Side-chain swaps in a minibinder against a RusA family endodeoxyribonuclease

The target is a RusA family crossover junction endodeoxyribonuclease.

Target sequence: MIIEFTIPGNPVGQGRPRFSRHRGYIQTYDPAKSRQYKAMATMRAQRVYSGEPLETPLKITIKAYFGMYKSYTKKKRIACLAGQEVPTKKPDIDNIVKGIMDSLNGVIYHDDKQVIQLVAFKAYAEKPRVEVTVEEIEK

Starting minibinder sequence: MEMTRKQFDELLKKRGFPPSVIQFFFDFADEIYHGPLAVMNRNEKKTVFYVVSLRDGLFKIDFEKIILH

A model of the two together, with the target as the first chain:
Amino acid sequence: MIIEFTIPGNPVGQGRPRFSRHRGYIQTYDPAKSRQYKAMATMRAQRVYSGEPLETPLKITIKAYFGMYKSYTKKKRIACLAGQEVPTKKPDIDNIVKGIMDSLNGVIYHDDKQVIQLVAFKAYAEKPRVEVTVEEIEK
Amino acid sequence: MEMTRKQFDELLKKRGFPPSVIQFFFDFADEIYHGPLAVMNRNEKKTVFYVVSLRDGLFKIDFEKIILH
Repeated sequence: MIIEFTIPGNPVGQGRPRFSRHRGYIQTYDPAKSRQYKAMATMRAQRVYSGEPLETPLKITIKAYFGMYKSYTKKKRIACLAGQEVPTKKPDIDNIVKGIMDSLNGVIYHDDKQVIQLVAFKAYAEKPRVEVTVEEIEK
Repeated sequence: MEMTRKQFDELLKKRGFPPSVIQFFFDFADEIYHGPLAVMNRNEKKTVFYVVSLRDGLFKIDFEKIILH
């Protein structure tokens, strides 16, 4: 079985609370943005898969496409679309992966431990989005 | 540290990645040939996760995480 869906907009990573000793309290991130993105990911997955969560080993492909700023020059835009420049800013790819996998718990699978293979990348594109593919690993 | 495709292949084998996972990753990497890539394998003993920067056919490991189960 192959399940494919797209999450619109710039990729958003899993935020993590951290203690910061600089100010003696928890350094926070924007949890509403992260929560809203995960809710969108869950909804898009549910639109393409409404059966019982899968119980087989799974593989996931994540293609994270970042938009380019309007301030980029034509030369920079061409380089970005040609893959000569790559998105190095946040969110980091591991946080994107974590957020996507969390959003699929209880939808495509019961537990992300079922995901035993994964590949992912970041790139620029004209239309920012995350493309997600989930496949059952057969025999 | 930068390494060739063959060197990274050998590293993945050393970390217990099955040939199918290694093939899956390199088919994916060959298609895009640039940028940061992530690859993960999980078995009963451990989970191994890499983030690599791919440029000009070379792989630089940016992040390694190994979780023993």

All structures and effects on binding here are computed rather than measured, and reflect how a structure prediction model judges each interface.

1. F24Y is favored by the calculation over the starting design. Phe24, in the binder's second helix, lies against the target's Lys59 and Val119. Tyrosine keeps both contacts and also reaches target Thr61, with which it forms a hydrogen bond. The gain probably comes from adding a hydroxyl where a polar partner is available, without giving up the aromatic ring. This mutant becomes the baseline.

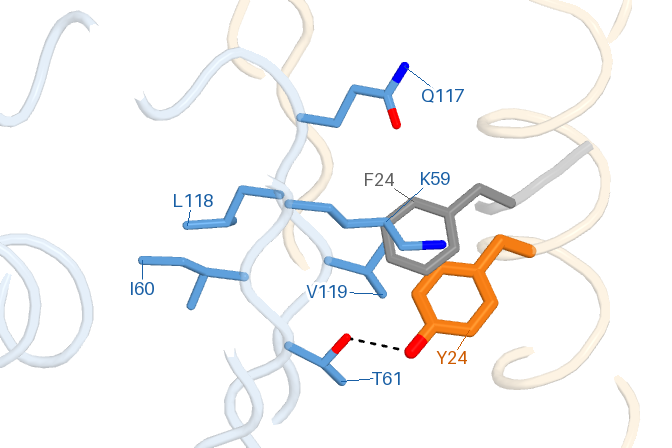
F24Y beside target Lys59, Thr61 and Val119, with the old side chain in gray, the new one in orange and the target's residues in blue. These views use one predicted model apiece and draw its polar contacts as dashes; the text counts only contacts that most of the models share.

2. A38Q makes a far poorer predicted binder. Ala38, in the binder's first strand, rests on target Ile93 and shares a backbone hydrogen bond with target Ala120. With glutamine there, the model cannot place the binder reliably, so no new contacts can be read. A long polar side chain may not fit where a methyl group sits between the paired strands. Alanine stays.

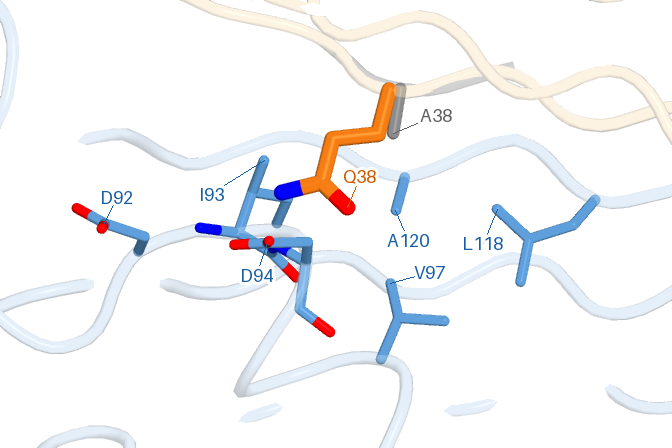
A38Q laid onto the earlier design's pose, near target Ile93, Asp94, Leu118 and Ala120.

3. With V21K + H34W, the modelled interaction gets much weaker. In the baseline, Val21 of the second helix touches target Gln117, and the loop residue His34 touches target Gly83. The mutant has no dependable docking arrangement. Either the long, charged lysine or the bulky indole could be responsible, and this pair cannot separate them. Neither swap is kept.

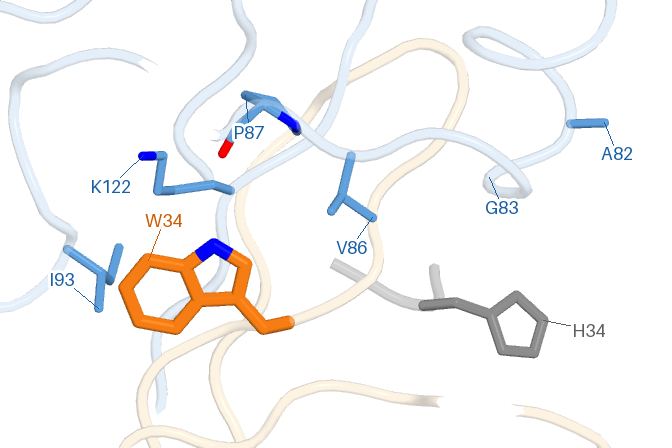
H34W superimposed on the earlier design's pose, with target Ala82, Gly83, Val86 and Lys122.

4. H34L + G35F is strongly disfavored by the calculation. Leu34 retains the contact with target Gly83 and adds target Phe121. Phe35, in the first strand, only brushes target Val86, as the glycine already does. Meanwhile the binder's second helix loses contacts: Tyr24 with target Thr61, Phe25 with target Val119, and Phe28 with target Lys63. This suggests that one or both swaps disturb the seating of the helix. The baseline is unchanged.

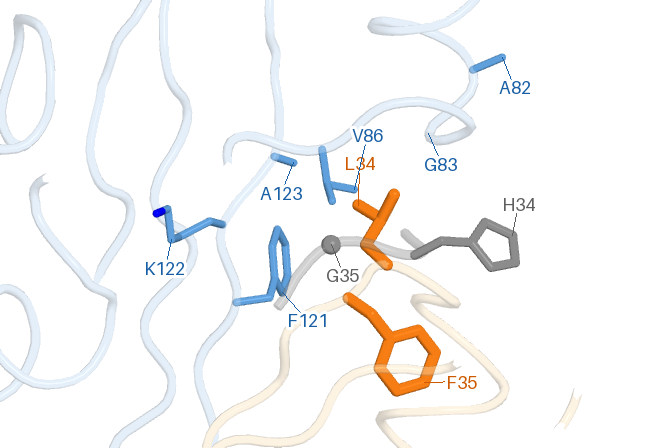
H34L + G35F among target Gly83, Val86, Phe121 and Lys122.

5. F28A + Y33K gives a better predicted binder. Phe28, in the second helix, spreads over the target's Thr61, Lys63, Val119 and Phe121, whereas alanine meets only Phe121. In the loop, Tyr33 has no consistent partner, and Lys33 just grazes target Ala82. Binder Glu31 now forms a salt bridge with target Lys63 and leans on Phe121, while binder Phe25 and Pro36 lose touch with target Val119 and Val86, respectively. Removing the ring at 28 may let the helix settle differently, but neither swap can be credited alone. Both join F24Y in the baseline.

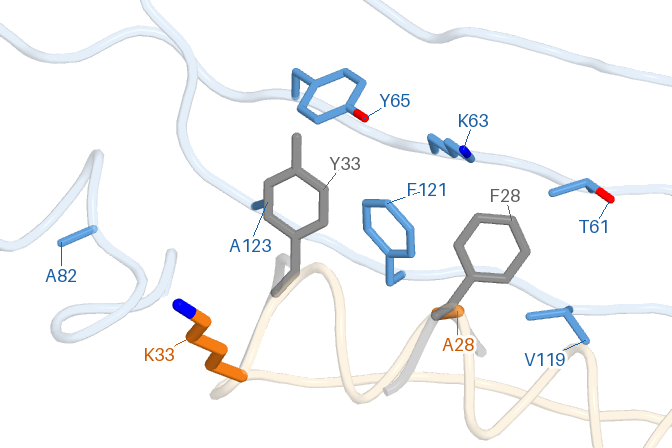
F28A + Y33K with target Thr61, Lys63, Ala82, Val119 and Phe121.

6. The calculation heavily disfavors H34V + R42I. Arg42, in the binder's first strand, hydrogen-bonds to the backbone of target Lys113 and Val115 and lies along Lys113 and Ile116. Isoleucine preserves only the packing and backbone pairing with Ile116. Binder Met40 also loses target Gln117, and binder Phe49 loses target Asp94, although Val34 keeps target Gly83 and adds Val86. Loss of the arginine's hydrogen bonds is a plausible cause, but the valine may contribute. The pair is discarded.

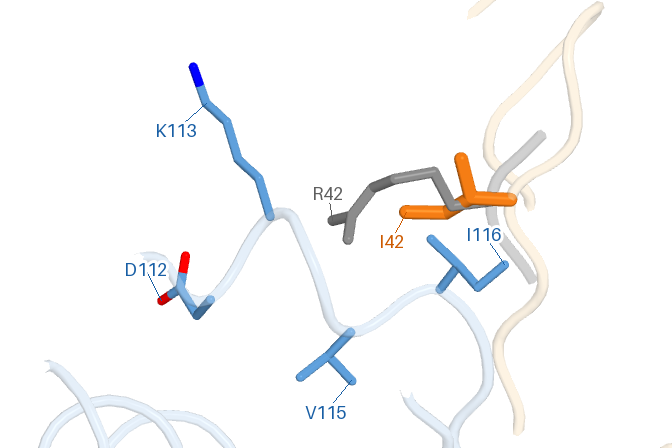
R42I next to target Asp112, Lys113, Val115 and Ile116.

7. M40W greatly weakens the modelled interaction. Met40, in the first strand, lies across the target stretch from Val115 to Leu118 and pairs with the Leu118 backbone. Tryptophan keeps most of this, reaches target Met101, and trades packing against Val115 for a hydrogen bond to its backbone. These contacts do not explain so large a drop, though a rigid indole may fit less comfortably than a flexible thioether. Methionine is retained.

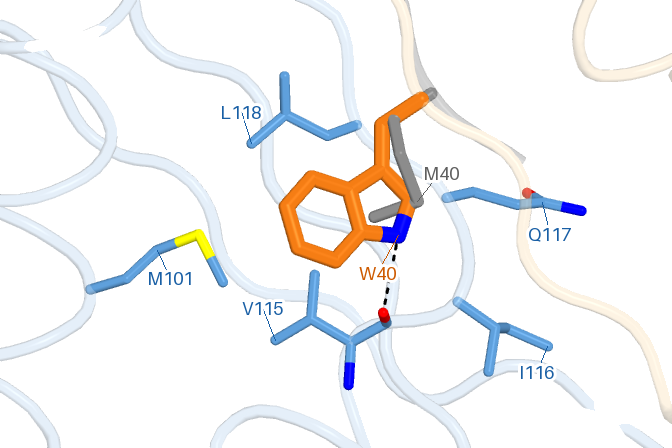
M40W with target Met101 and the stretch from Val115 to Leu118.

8. K33W is a much poorer predicted binder than the baseline. Where the loop lysine only skims target Ala82, tryptophan settles against target Gly83, and binder Glu31 no longer touches target Phe121. The visible changes are modest for such an outcome. One possibility is that this loop position suits a flexible, charged residue better than an aromatic one. Lys33 remains.

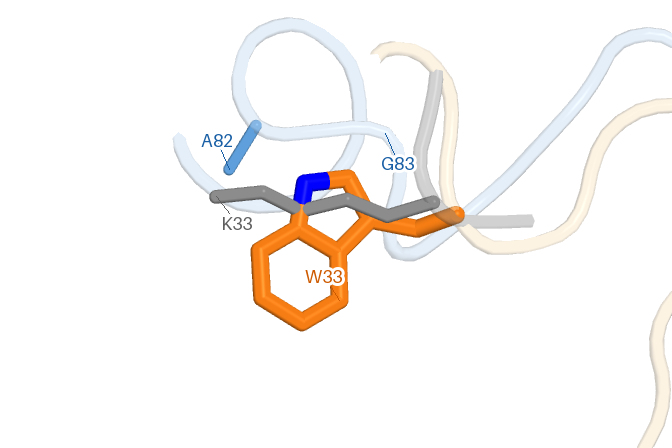
K33W alongside target Ala82 and Gly83.

9. G35I is disfavored by a wide margin in the calculation. Binder Gly35 makes only glancing contact with target Val86, yet with isoleucine the model finds no convincing placement for the binder. Glycine may matter for the backbone shapes it permits or the room it leaves, which would also fit the result for the mutant containing G35F. The swap is dropped.

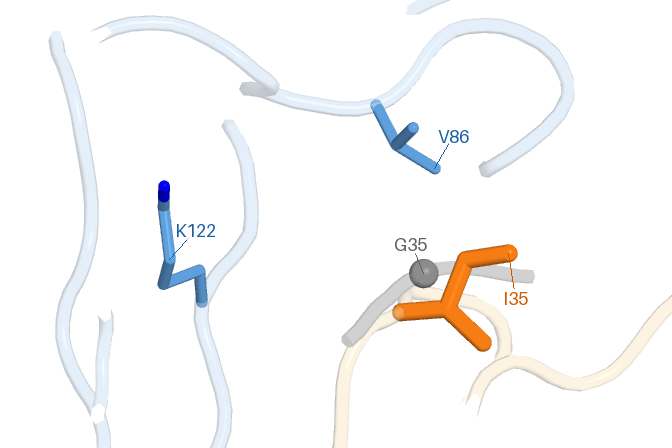
G35I near target Val86 and Lys122.

10. The modelled interaction gets far weaker with M40L + R42F. In the baseline, these first-strand residues together hold target Lys113 and the run from Val115 to Leu118. The mutant's position on the target is too uncertain for contacts to be assigned. Phenylalanine cannot supply arginine's side-chain hydrogen bonds, and branched leucine has less reach than methionine, but their separate costs are unknown. The baseline stands.

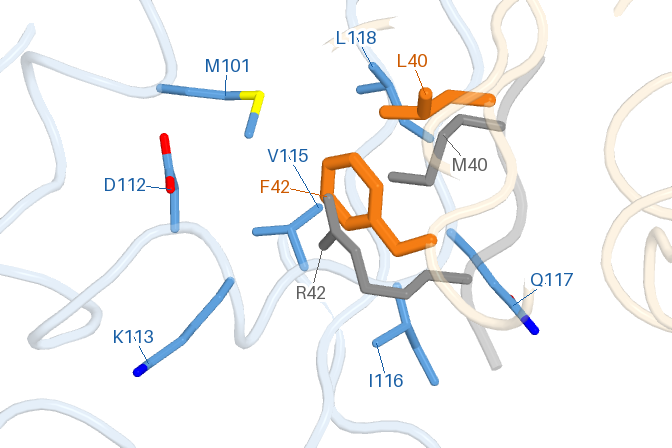
M40L + R42F with target Lys113, Val115, Ile116, Gln117 and Leu118.

11. P36Q leaves predicted binding about where it is. Pro36, in the first strand, rests against target Lys122 and pairs with its backbone. Glutamine does the same, and also touches target Ile93 and hydrogen-bonds to that residue's backbone. Binder His34 gains target Gln84, and binder Val51 gains target Asp94. The additions bring no clear benefit, perhaps because they are offset by the loss of proline's rigidity. Proline is kept.

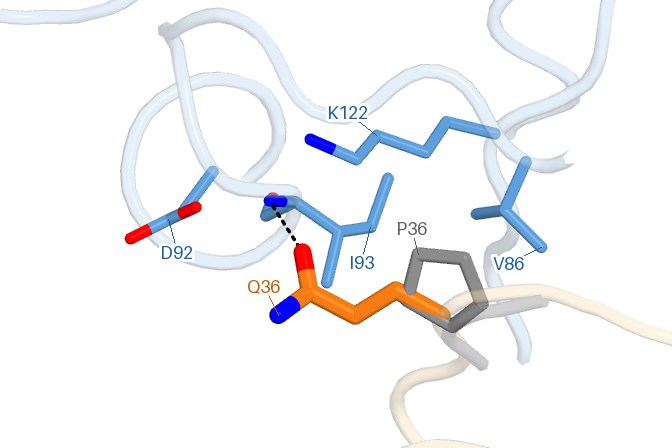
P36Q among target Val86, Asp92, Ile93 and Lys122.

12. The calculation is essentially indifferent to E31T. Glu31, in the second helix, has a salt bridge to target Lys63 and contact with target Phe121, while the shorter threonine makes no lasting contact. The ion pair therefore seems to contribute little, as is common when surface charges are well solvated by water. It also becomes a doubtful explanation for the gain with F28A + Y33K. The baseline keeps Glu31.

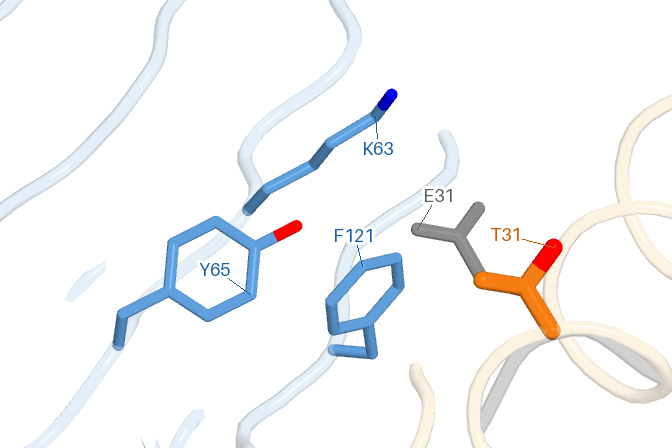
E31T opposite target Lys63, Tyr65 and Phe121.

13. A38I yields a poorer predicted binder. Isoleucine maintains alanine's backbone bond to target Ala120 and its contact with Ile93, and extends to target Asp94 and Leu118. However, the binder's second strand gives ground, as Phe49 loses Asp94 and Val51 loses Ile93. Together with A38Q, this suggests limited room at position 38, with a nonpolar enlargement less harmful than a polar one. Alanine again stays.

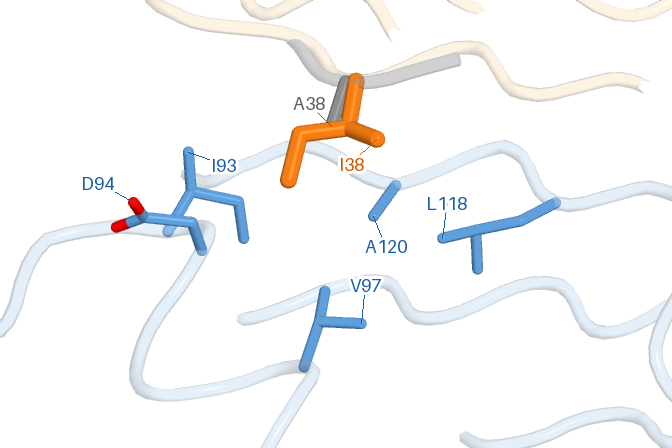
A38I with target Ile93, Asp94, Val97, Leu118 and Ala120.

14. With V51W, the modelled interaction gets weaker. Val51, in the second strand, touches target Ile93, and tryptophan touches both Ile93 and the neighboring Asp94. No lost contact accounts for the decline. The large ring may crowd this edge of the interface or screen the aspartate from water. Valine is retained.

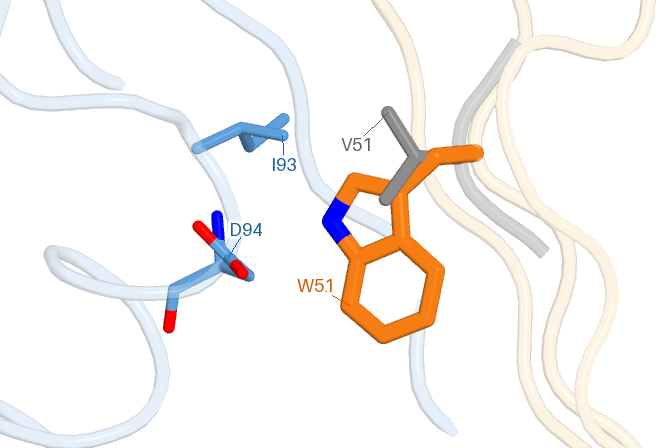
V51W beside target Ile93 and Asp94.

15. V21E + R42L is sharply disfavored by the calculation. The swaps replace the helix valine that meets target Gln117 and the strand arginine that bonds to the backbone of target Lys113 and Val115, and no trustworthy complex emerges. Leucine has no side-chain donor for those bonds, although the new negative charge at binder position 21 could also be costly. Neither swap is carried forward.

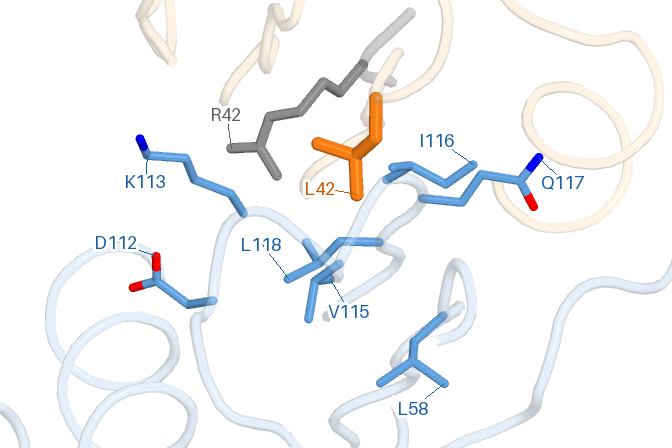
R42L overlaid on the earlier design's pose, near target Asp112, Lys113, Val115 and Ile116.

16. N41Q makes no appreciable difference to the modelled interaction. Asn41 sits in the first strand between binder Met40 and Arg42, but is itself only in marginal contact with target Ile116 and Gln117. The same holds for glutamine. Side chains alternate between the faces of a strand, so the longer amide probably points away from the surface its neighbors use. Asparagine stays.

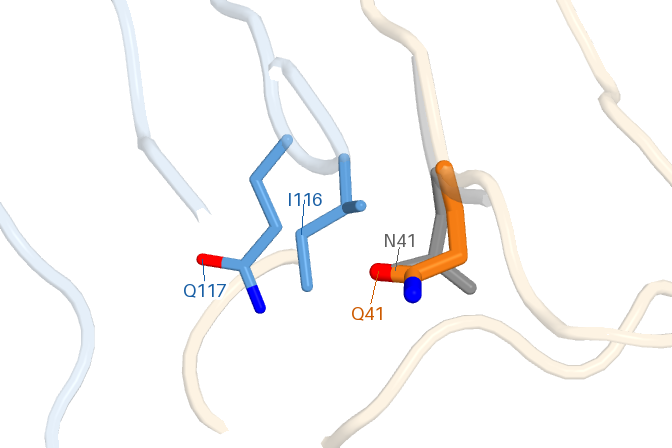
N41Q next to target Ile116 and Gln117.

17. R42W produces a far poorer predicted binder. With the arginine's bonds to the backbone of target Lys113 and Val115 gone, the model cannot settle on a bound arrangement. Here position 42 changes alone, so this swap is enough to cause the drop. In keeping with the mutants carrying isoleucine, phenylalanine or leucine there, the site appears to need a long, flexible side chain that donates hydrogen bonds to backbone carbonyls. Arg42 is kept.

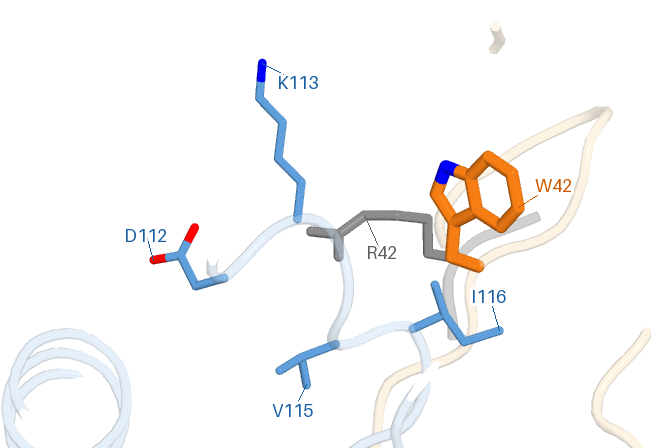
R42W with target Asp112, Lys113, Val115 and Ile116.

18. H34N strengthens the modelled interaction. Histidine in this binder loop simply rests against target Gly83, whereas asparagine forms a hydrogen bond to its backbone. Glycine leaves its main chain accessible, so a compact amide is plausibly a better partner than a ring. The mutants with tryptophan, leucine or valine here fit that reading, though each carries another swap. H34N enters the baseline.

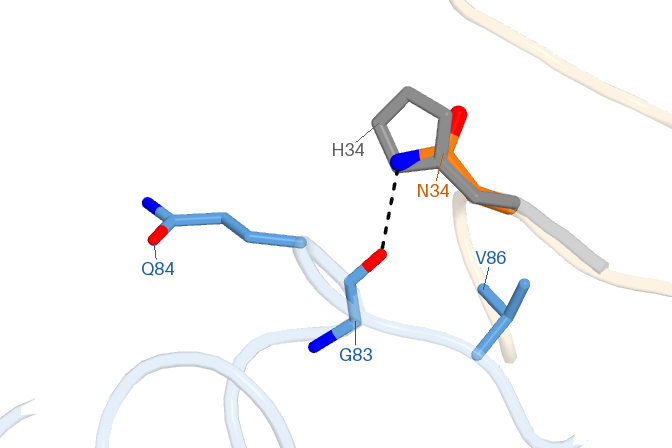
H34N near target Gly83, Gln84 and Val86.

The best design overall is F24Y + F28A + Y33K + H34N. It is a far better predicted binder than the starting design, and its interface is modelled with confidence.

Final sequence: MEMTRKQFDELLKKRGFPPSVIQYFFDAADEIKNGPLAVMNRNEKKTVFYVVSLRDGLFKIDFEKIILH

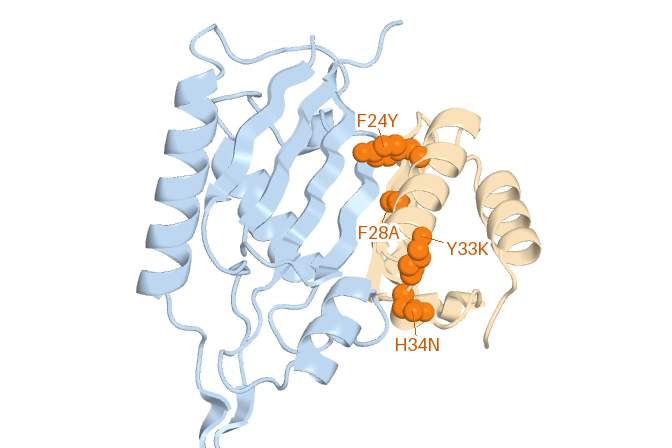
The whole final complex, with the target in pale blue, the binder in pale orange and the side chains that differ from the start as orange spheres.

The predictions favor a binder whose first strand pairs with the target's backbone, through binder positions 36, 38, 40 and 42 facing target Lys122, Ala120, Leu118 and Ile116. Along that strand they prefer glycine at 35, a small alanine at 38, a flexible methionine at 40, and arginine at 42 to bond with the backbone of target Lys113 and Val115. Binder Phe49 and a compact Val51 support it from the second strand, against target Asp94 and Ile93.

In the binder's second helix, tyrosine is favored at 24, where it combines packing with a hydrogen bond to target Thr61. Val21 meets target Gln117, while Ala28 and Ile32 join the strand's Leu37 around target Phe121. Alanine at 28 is favored in combination with lysine at 33, and the loop does best with a small hydrogen-bonding amide at 34. Threonine at 31 and glutamine at 36 or 41 are tolerated without predicted gain.

The calculation argues against enlarging binder positions 35 and 38, placing tryptophan at 33, 40 or 51, and exchanging Arg42 for a hydrophobic residue. Charges at 21 and hydrophobic residues at 34 are also suspect, though they appear only in paired swaps. Against this target, extra contact from a bulkier side chain is a poor guide to predicted binding, and the single swaps that help are those that add a hydrogen bond with little or no added bulk.